User: The target is a cytoplasmic protein from unclassified Elusimicrobiota, possibly one domain of it: MNKKLLFMIFTDEACKQNHAFMYALECHKKGNKVRIILEGPAAACLNRLPEDGKFSGLFKLAKKNGLIEGVCKTAAGGCSTNKKARNVARMTEAEGLELISDLNGHAGIGRFIKNGYQVLVF

The starting nanobody, numbered sequentially along its chain, is: QVQLVESGGGLVRPGGSLRLSCAASGSISGMSYMGWYRQAPGKQRELVARIYRNGVTDYADSVKGRFTISRDNAKNAVYLQMNSLKPEDTAVYYCNALDRREVGKEYWGQGTQVTVSS

Predicted complex (target, then binder):
């Protein structure tokens, strides 16, 4: 069985973020196509990377497997000229990840729906 | 559809250097990343080096400081400079690319053999 799953993560709750990554990795290991988009308050999860070893490990493994599609540009503050307001955007770029803006500055899901992805929202 | 073709493999003595090239049949500017994997006999394929669209690079711990990945978008090519080669670097090296524009199309080359032996 080869499902296509898009994990849209909005929640700012650390436990739910951890589980969303764990489920994404589990589904990937089972042979499914998996993509992760960080939206809304969840974009700030990049701030957890230097301080949370468990989350950092999950994030790095997902990134190594190519699962992280990117971070919503607006949620990351990527349109601001204020340096502090762009902190998450700068962290996203430092990881080599995309700042997605194909829906009026936000991350759209249309291309995934067109390609048969099921969307899981956290 | 993009084809990836590796070249530059061969036989080299320990301590030597090789430069692998990966030529793409089309534009690589839309790829989220390109990189190199390797597979030794009896082992699983492992990531060696990756370069992202914005120029950020990742390396396996076993090759850090010895290998350098680079990209030339004008020539649609990615390179792996391998210095201080060791027998454990012996493997088939594969070029890899990920296109995220149409929900992640992954491309692989056919591989090039690198042999490090006395």
């Amino acid at each position: 069985m080869n499902k296509k799953l898009l994990f849209m993560i909005f929640t700012d709750e650390a436990c739910k973020q951890n589980h969303a990554f764990m489920y994404a990795l589990e589904c990937h290991k089972k042979g499914n196509k998996v993509r992760i988009i960080l939206e809304g308050p969840a974009a700030a999860c990049l701030n957890r990377l230097p301080e949370d070893g468990k989350f950092s490990g999950l994030f790095k493994l997902a990134k190594k497997n190519g699962l992280i599609e990117g971070v919503c540009k607006t949620a990351a503050g990527g349109c601001s000229t204020n340096k502090k307001a762009r902190n998450v955007a700068r962290m996203t770029e430092a990881e080599g990840l995309e700042l997605i803006s194909d829906l009026n500055g936000h991350a759209g899901i249309g291309r995934f729906i067109k390609n048969g992805y099921q969307v899981l929202v956290f | 559809q993009v084809q990836l073709v590796e070249s530059g493999g061969g036989l080299v003595r320990p301590g030597g250097s090789l430069r692998l090239s990966c030529a793409a049949s089309g534009s690589i500017s839309g790829m989220s990343y390109m990189g190199w994997y390797r597979q030794a006999p009896g082992k699983q394929r492992e990531l060696v080096a990756r370069i992202y669209r914005n120029g950020v690079t990742d390396y396996a711990d076993s090759v850090k400081g010895r290998f350098t990945i680079s990209r030339d978008n004008a020539k649609n090519a990615v390179y792996l400079q391998m210095n201080s080669l060791k027998p454990e670097d012996t493997a088939v090296y594969y070029c890899n690319a990920l296109d995220r524009r149409e929900v992640g199309k992954e491309y692989w080359g056919q591989g090039t053999q690198v042999t490090v032996s006395s």

Reply: All structures here are computed, and each change in binding is a model's prediction, not a measurement.

User: What happens with methionine in place of Ser32 in the nanobody's CDR1 and serine in place of Arg50 in CDR2?

Reply: The pair is expected to reduce affinity sharply. Ser32 only grazes the target's Glu98, but Arg50 hydrogen-bonds to the target backbone at Lys63 and Lys64. The variant has no reliable docking. Serine is probably too short for those bonds, though methionine may share the blame.

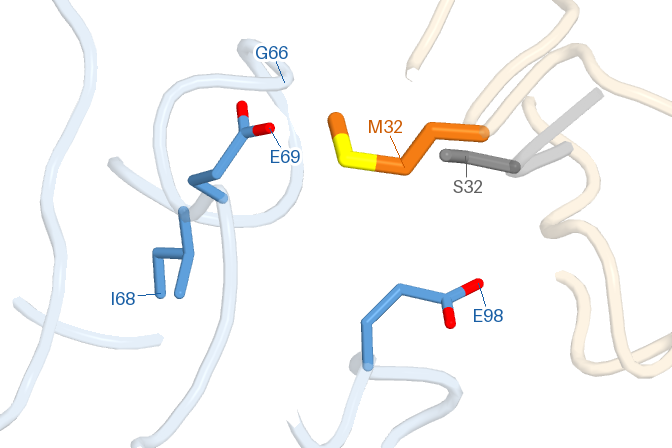
Methionine in place of Ser32 near target Gly66, Glu69 and Glu98, with the old side chain gray, the new one orange and the target's residues blue. Only one of the repeated predictions is pictured each time, with dashes for its possible hydrogen bonds; the discussion ignores those that don't recur across predictions.

User: And alanine in place of Arg53, in CDR2?

Reply: That is a predicted loss. Arg53 forms a salt bridge with the target's Glu98, whereas alanine keeps no lasting contact, so the charge pairing seems useful. The binder's Arg100 also loses a hydrogen bond to the backbone of target Ile68.

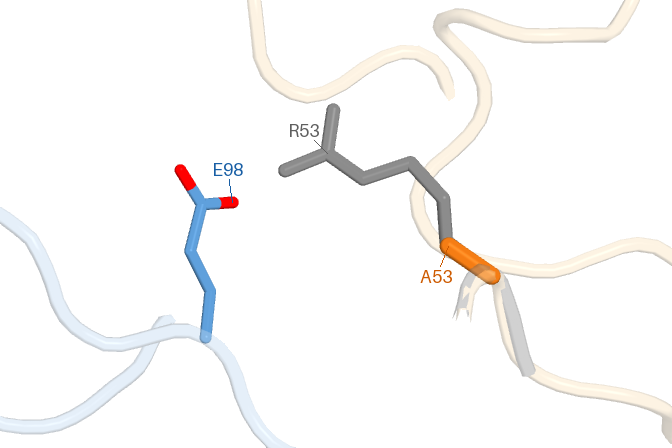
Alanine in place of Arg53, with target Glu98.

User: How about tyrosine in place of Asn54 in CDR2, with leucine in place of Arg100 in CDR3?

Reply: These are expected to hurt badly. Asn54 hydrogen-bonds to the backbone of target Glu93. Arg100, despite lying near the target's positive Arg35, forms a salt bridge with Glu69 and bonds to the backbone at Gly66 and Ile68. Leucine's side chain can do neither, but the variant cannot be placed reliably, and either mutation could be responsible.

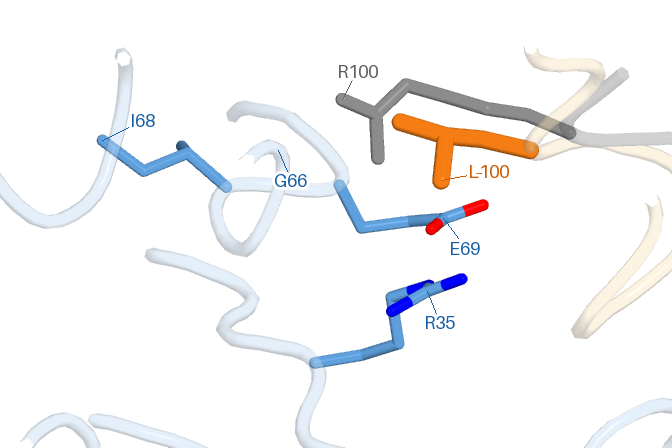
Leucine in place of Arg100, overlaid on the earlier pose, with target Arg35, Gly66, Ile68 and Glu69.

User: What about arginine in place of Asp58, in CDR2?

Reply: A large loss is predicted. Asp58 forms a salt bridge with Lys63 on a target helix, and with arginine no convincing complex emerges. Reversing the charge probably turns attraction into repulsion.

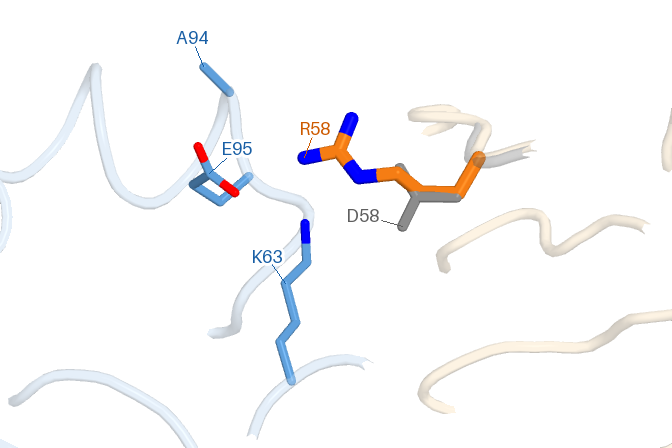
Arginine in place of Asp58, overlaid on the earlier pose, with target Lys63, Ala94 and Glu95.

User: Suppose we put glycine in place of Ser32 and, in CDR3, leucine in place of Gly104?

Reply: Predicted affinity is essentially unchanged. Position 32 loses its faint touch on target Glu98. Gly104's backbone hydrogen bond to target Arg35 gives way to leucine packing against Phe112, and the binder's Tyr33 settles against target Gly66. These exchanges may cancel. The starting design remains the reference, the best so far, against which each round is compared.

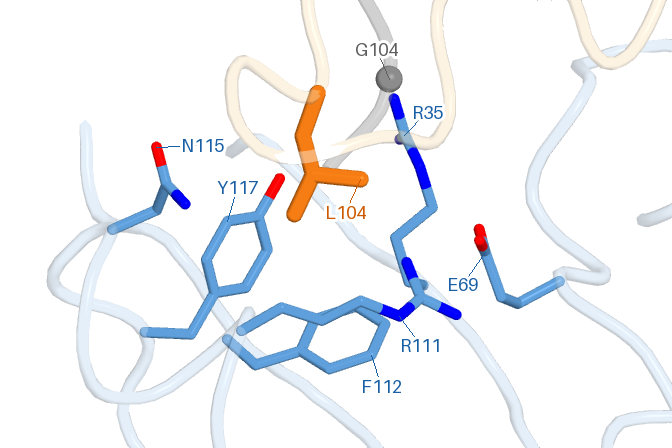
Leucine in place of Gly104, with target Arg35, Arg111, Phe112 and Tyr117.

User: What does glycine in place of Arg50 do, together with lysine in place of Arg100?

Reply: It is expected to reduce affinity greatly, and the docking becomes uncertain. Glycine has no side chain to reach the target backbone at Lys63 and Lys64. Lysine keeps the charge that pairs with target Glu69 but offers fewer hydrogen-bond donors than arginine. Their separate effects are unknown.

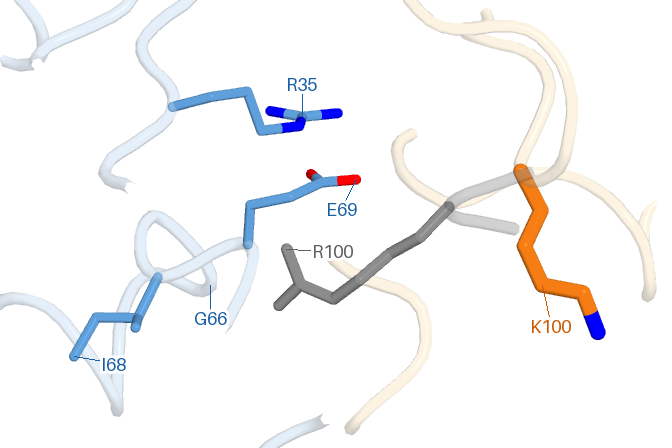
Lysine in place of Arg100, with target Arg35, Gly66, Ile68 and Glu69.

User: And glutamate in place of Asp58, with proline in place of Val103 in CDR3?

Reply: This pair is expected to enhance affinity, and it becomes the reference. Glutamate keeps the salt bridge to target Lys63, although it comes near the like-charged Glu95. Valine lies against target Arg111, Phe112, Asn115 and Tyr117; proline keeps the Phe112 packing and the backbone hydrogen bond to Tyr117. The binder's Tyr33 also gains contact with target Gly66. Proline may stiffen the loop, or glutamate may reach better, but this round cannot separate them.

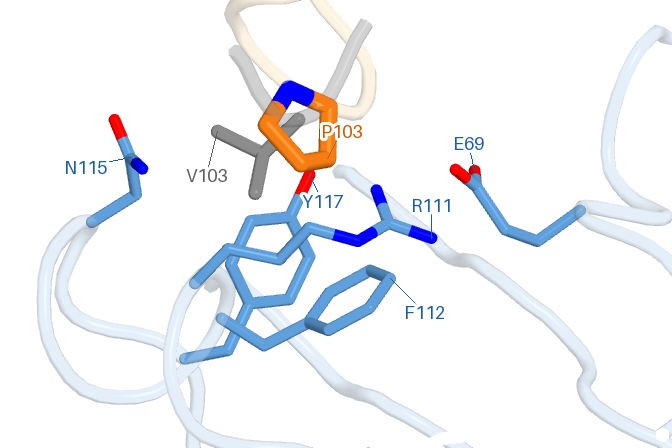
Proline in place of Val103, with target Arg111, Phe112, Asn115 and Tyr117.

User: What about arginine in place of Tyr52, in CDR2?

Reply: That is a large predicted loss. The tyrosine rests against target Lys63 and Gly96, while the arginine variant finds no dependable position. A flat ring plausibly suits the exposed backbone at glycine, and a positive charge may be unwelcome beside the lysine.

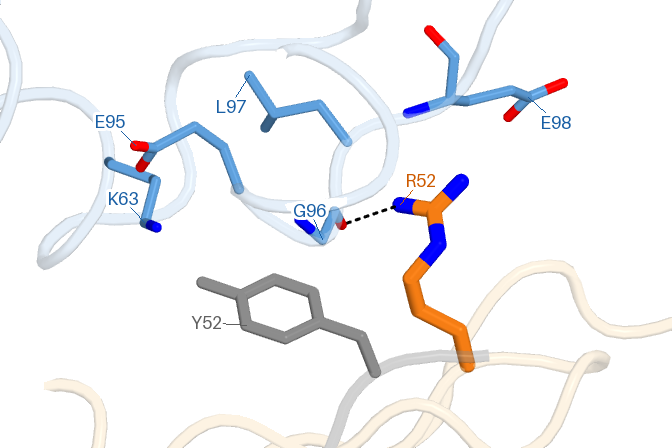
Arginine in place of Tyr52, with target Lys63, Glu95, Gly96 and Glu98.

User: How does threonine in place of Arg100 fare?

Reply: It is expected to hurt. In the current reference, Arg100 only brushes target Glu98 and Arg111, and threonine does the same, so the contacts don't explain the result. Longer-range attraction to the target's glutamates may matter.

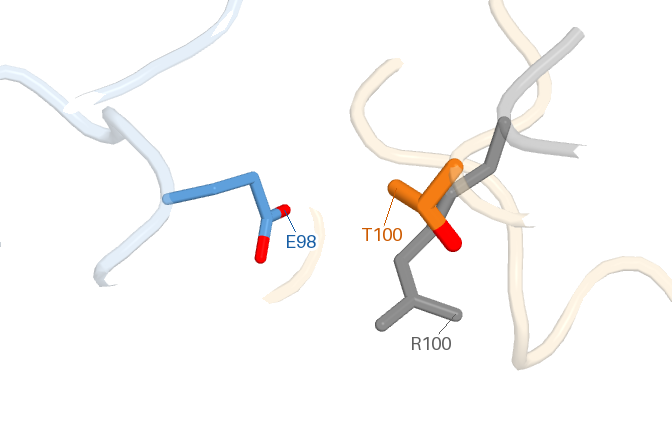
Threonine in place of Arg100, with target Glu98.

User: And tryptophan in place of Val56, in CDR2?

Reply: Affinity is expected to fall steeply. Valine sits against Gly96, in a loop just past a target helix, and with tryptophan no trustworthy arrangement is found. The double ring is probably too bulky for this close fit.

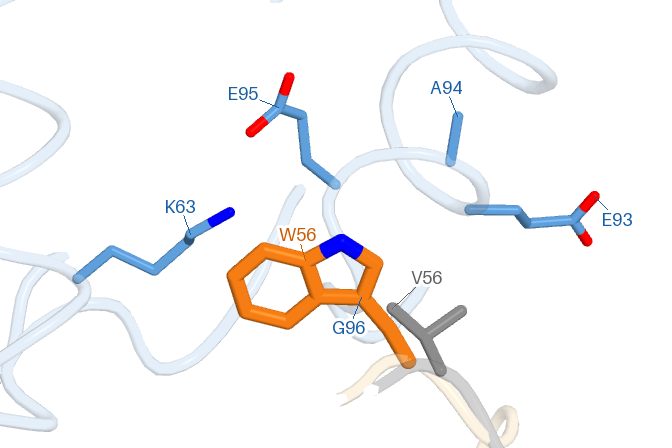
Tryptophan in place of Val56, with target Glu93, Ala94, Glu95 and Gly96.

User: What comes of serine in place of Gly30, in CDR1?

Reply: A predicted gain, and the serine is carried into the reference. Neither residue touches the target consistently, so contacts offer no explanation. Serine allows fewer backbone shapes than glycine and might steady the loop.

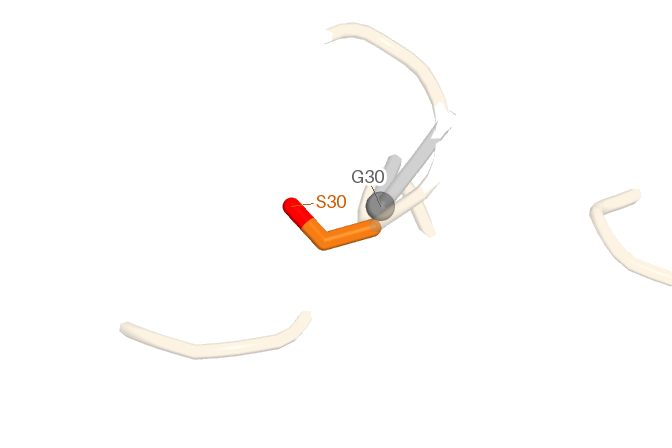
Serine in place of Gly30, with no target residue close enough to draw.

User: How about lysine in place of Tyr33 in CDR1, plus glutamate in place of Tyr52?

Reply: Together they are expected to hurt severely, leaving the complex poorly defined. Tyr33 packs against target Gly66, and Tyr52 against Lys63 and Gly96. Exchanging both rings for flexible, charged chains probably sacrifices that packing, though neither mutation can be singled out.

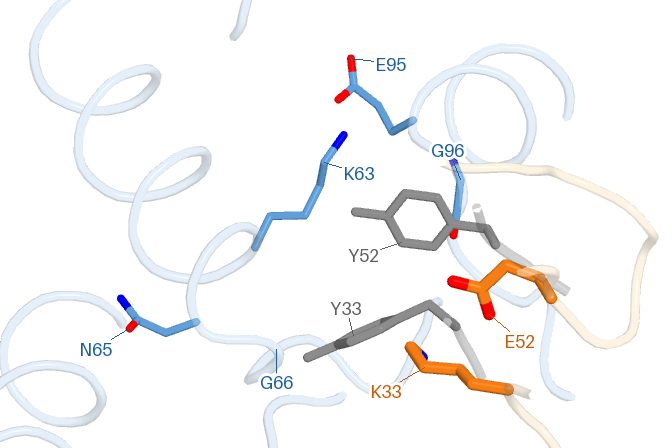
Glutamate in place of Tyr52 and lysine in place of Tyr33, with target Lys63, Gly66 and Gly96.

User: What about threonine in place of Val56?

Reply: This is expected to reduce affinity. Threonine has nearly valine's shape and still packs against target Gly96, but a hydroxyl replaces a methyl. The likely cost is shielding a polar group from water in a spot suited to a nonpolar one.

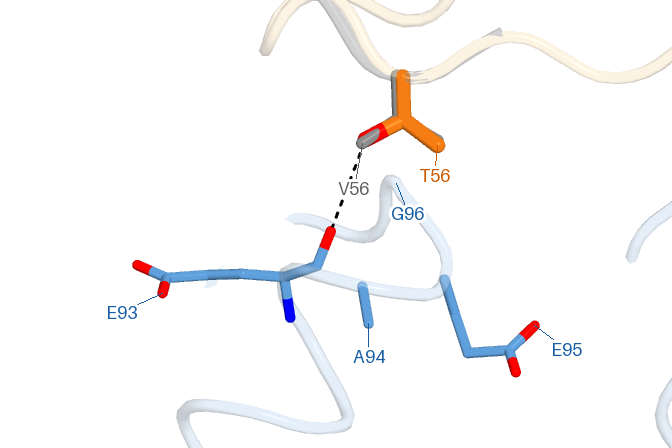
Threonine in place of Val56, with target Glu93, Ala94, Glu95 and Gly96.

User: And isoleucine in place of Glu102, in CDR3?

Reply: It is expected to help, and it joins the reference. Both residues merely skim target Asn115. However, the neighbouring Pro103 now packs against target Arg111 and Asn115 as well, while the binder's Arg100 gives up a backbone hydrogen bond to Arg111. The benefit may be indirect, from better seating of the loop.

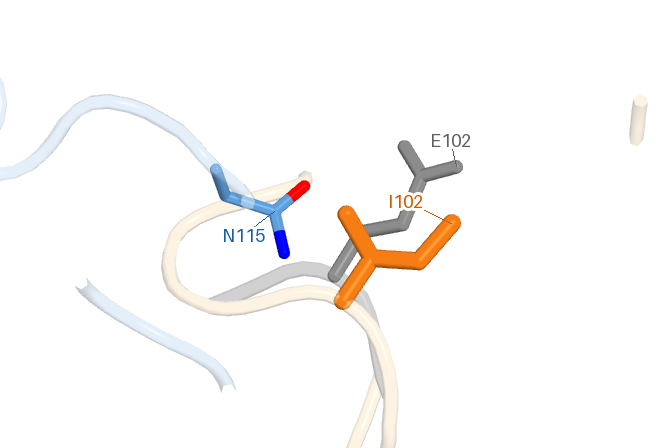
Isoleucine in place of Glu102, with target Asn115.

User: What happens with asparagine in place of Val56?

Reply: The prediction is a large loss. Valine's packing on target Gly96 is replaced by hydrogen bonds to the backbone of Glu93 and Ala94. Those bonds apparently don't repay the lost packing and the cost of stripping water from an amide. With tryptophan and threonine, this suggests the position needs a small nonpolar side chain.

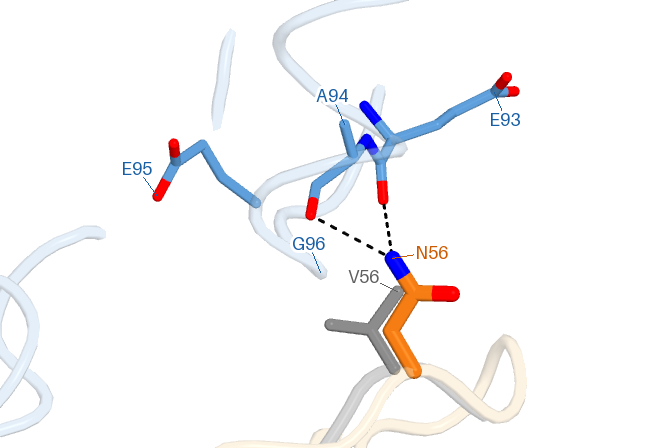
Asparagine in place of Val56, with target Glu93, Ala94, Glu95 and Gly96.

User: How about tryptophan in place of Arg50?

Reply: That is expected to reduce affinity drastically, with no reliable docking. A rigid ring probably cannot reproduce arginine's hydrogen bonds to the target backbone at Lys63 and Lys64. This single mutation points to Arg50's importance more directly than the earlier pairs do.

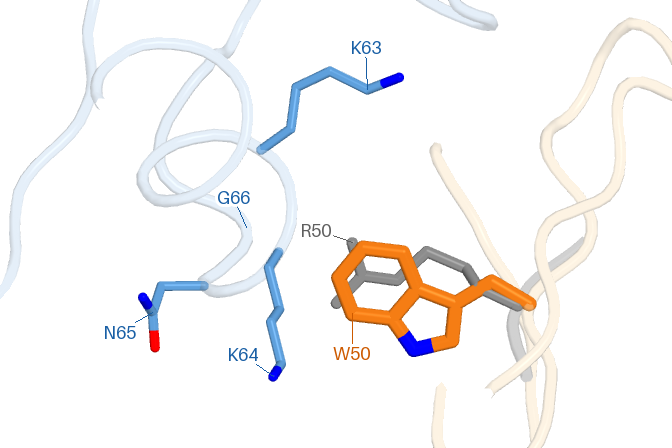
Tryptophan in place of Arg50, with target Lys63, Lys64, Asn65 and Gly66.

User: And valine in place of Pro103, restoring the starting residue?

Reply: It gives a large predicted loss. Valine still packs against target Arg111, Phe112 and Tyr117 and adds Arg35, but it loses Asn115 and the backbone hydrogen bond to Tyr117. Elsewhere, the binder's Tyr52 loses a hydrogen bond to target Lys63, and the salt bridge Arg100 now makes with target Glu98 fades to simple packing. In this reference, proline seems to hold a loop shape that supports the wider interface.

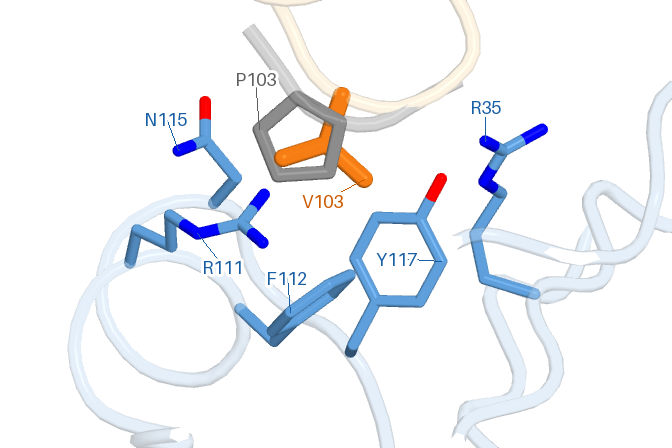
Valine in place of Pro103, with target Arg35, Arg111, Phe112, Asn115 and Tyr117.

User: What about glutamine in place of Tyr52, with aspartate in place of Glu58?

Reply: The pair is expected to hurt greatly, and its placement is uncertain. Tyr52 hydrogen-bonds to target Lys63 and covers Gly96, while Glu58 forms a salt bridge with the same lysine. Aspartate makes that bridge in the starting design, so losing the ring is the likelier cause, though this round doesn't isolate it.

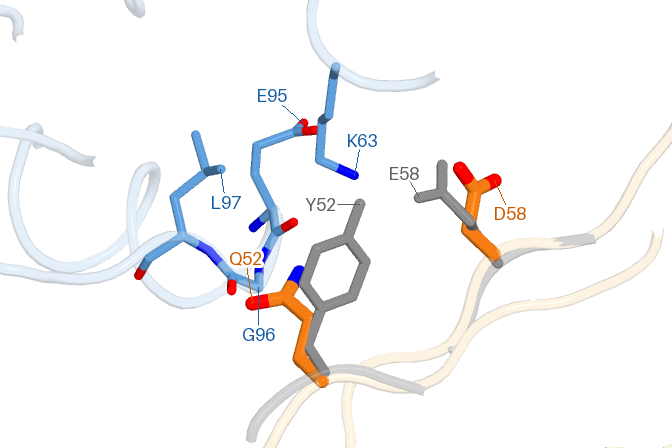
Glutamine in place of Tyr52 and aspartate in place of Glu58, overlaid on the earlier pose, with target Lys63, Glu95 and Gly96.

User: Which design comes out best overall?

Reply: The one carrying serine in place of Gly30, glutamate in place of Asp58, isoleucine in place of Glu102 and proline in place of Val103. It has a confidently modelled interface and a large predicted gain over the start.

Its sequence is: QVQLVESGGGLVRPGGSLRLSCAASGSISSMSYMGWYRQAPGKQRELVARIYRNGVTEYADSVKGRFTISRDNAKNAVYLQMNSLKPEDTAVYYCNALDRRIPGKEYWGQGTQVTVSS

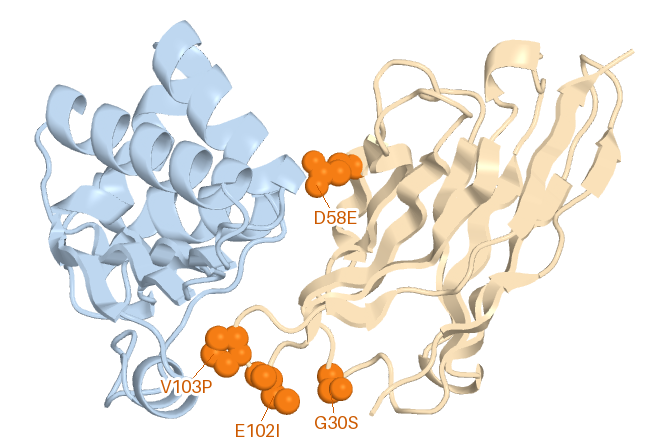
The whole final complex, with the target pale blue, the binder pale orange and the side chains that differ from the start as orange spheres.

User: So what does this target want from a binder?

Reply: The predictions favor a CDR2 built around the target's Lys63 and Gly96. That means arginine at binder position 50 to bond with the backbone at Lys63 and Lys64, tyrosine at 52, a small nonpolar valine at 56 and an acidic residue at 58. Arginines at 53 and 100 pair with target Glu98. In CDR3, proline at 103 is favored against the target's Arg111, Phe112, Asn115 and Tyr117.

Serine at binder position 30 and isoleucine at 102 are expected to help, probably indirectly. The binder's Tyr33, Asn54 and framework Leu47 also touch the target, but none is tested alone.

The predictions argue against a positive charge at binder position 58, bulk or polarity at 56, and replacing Arg50, Tyr52, Arg53, Arg100 or Pro103. They also suggest that new hydrogen bonds need not make up for lost nonpolar packing.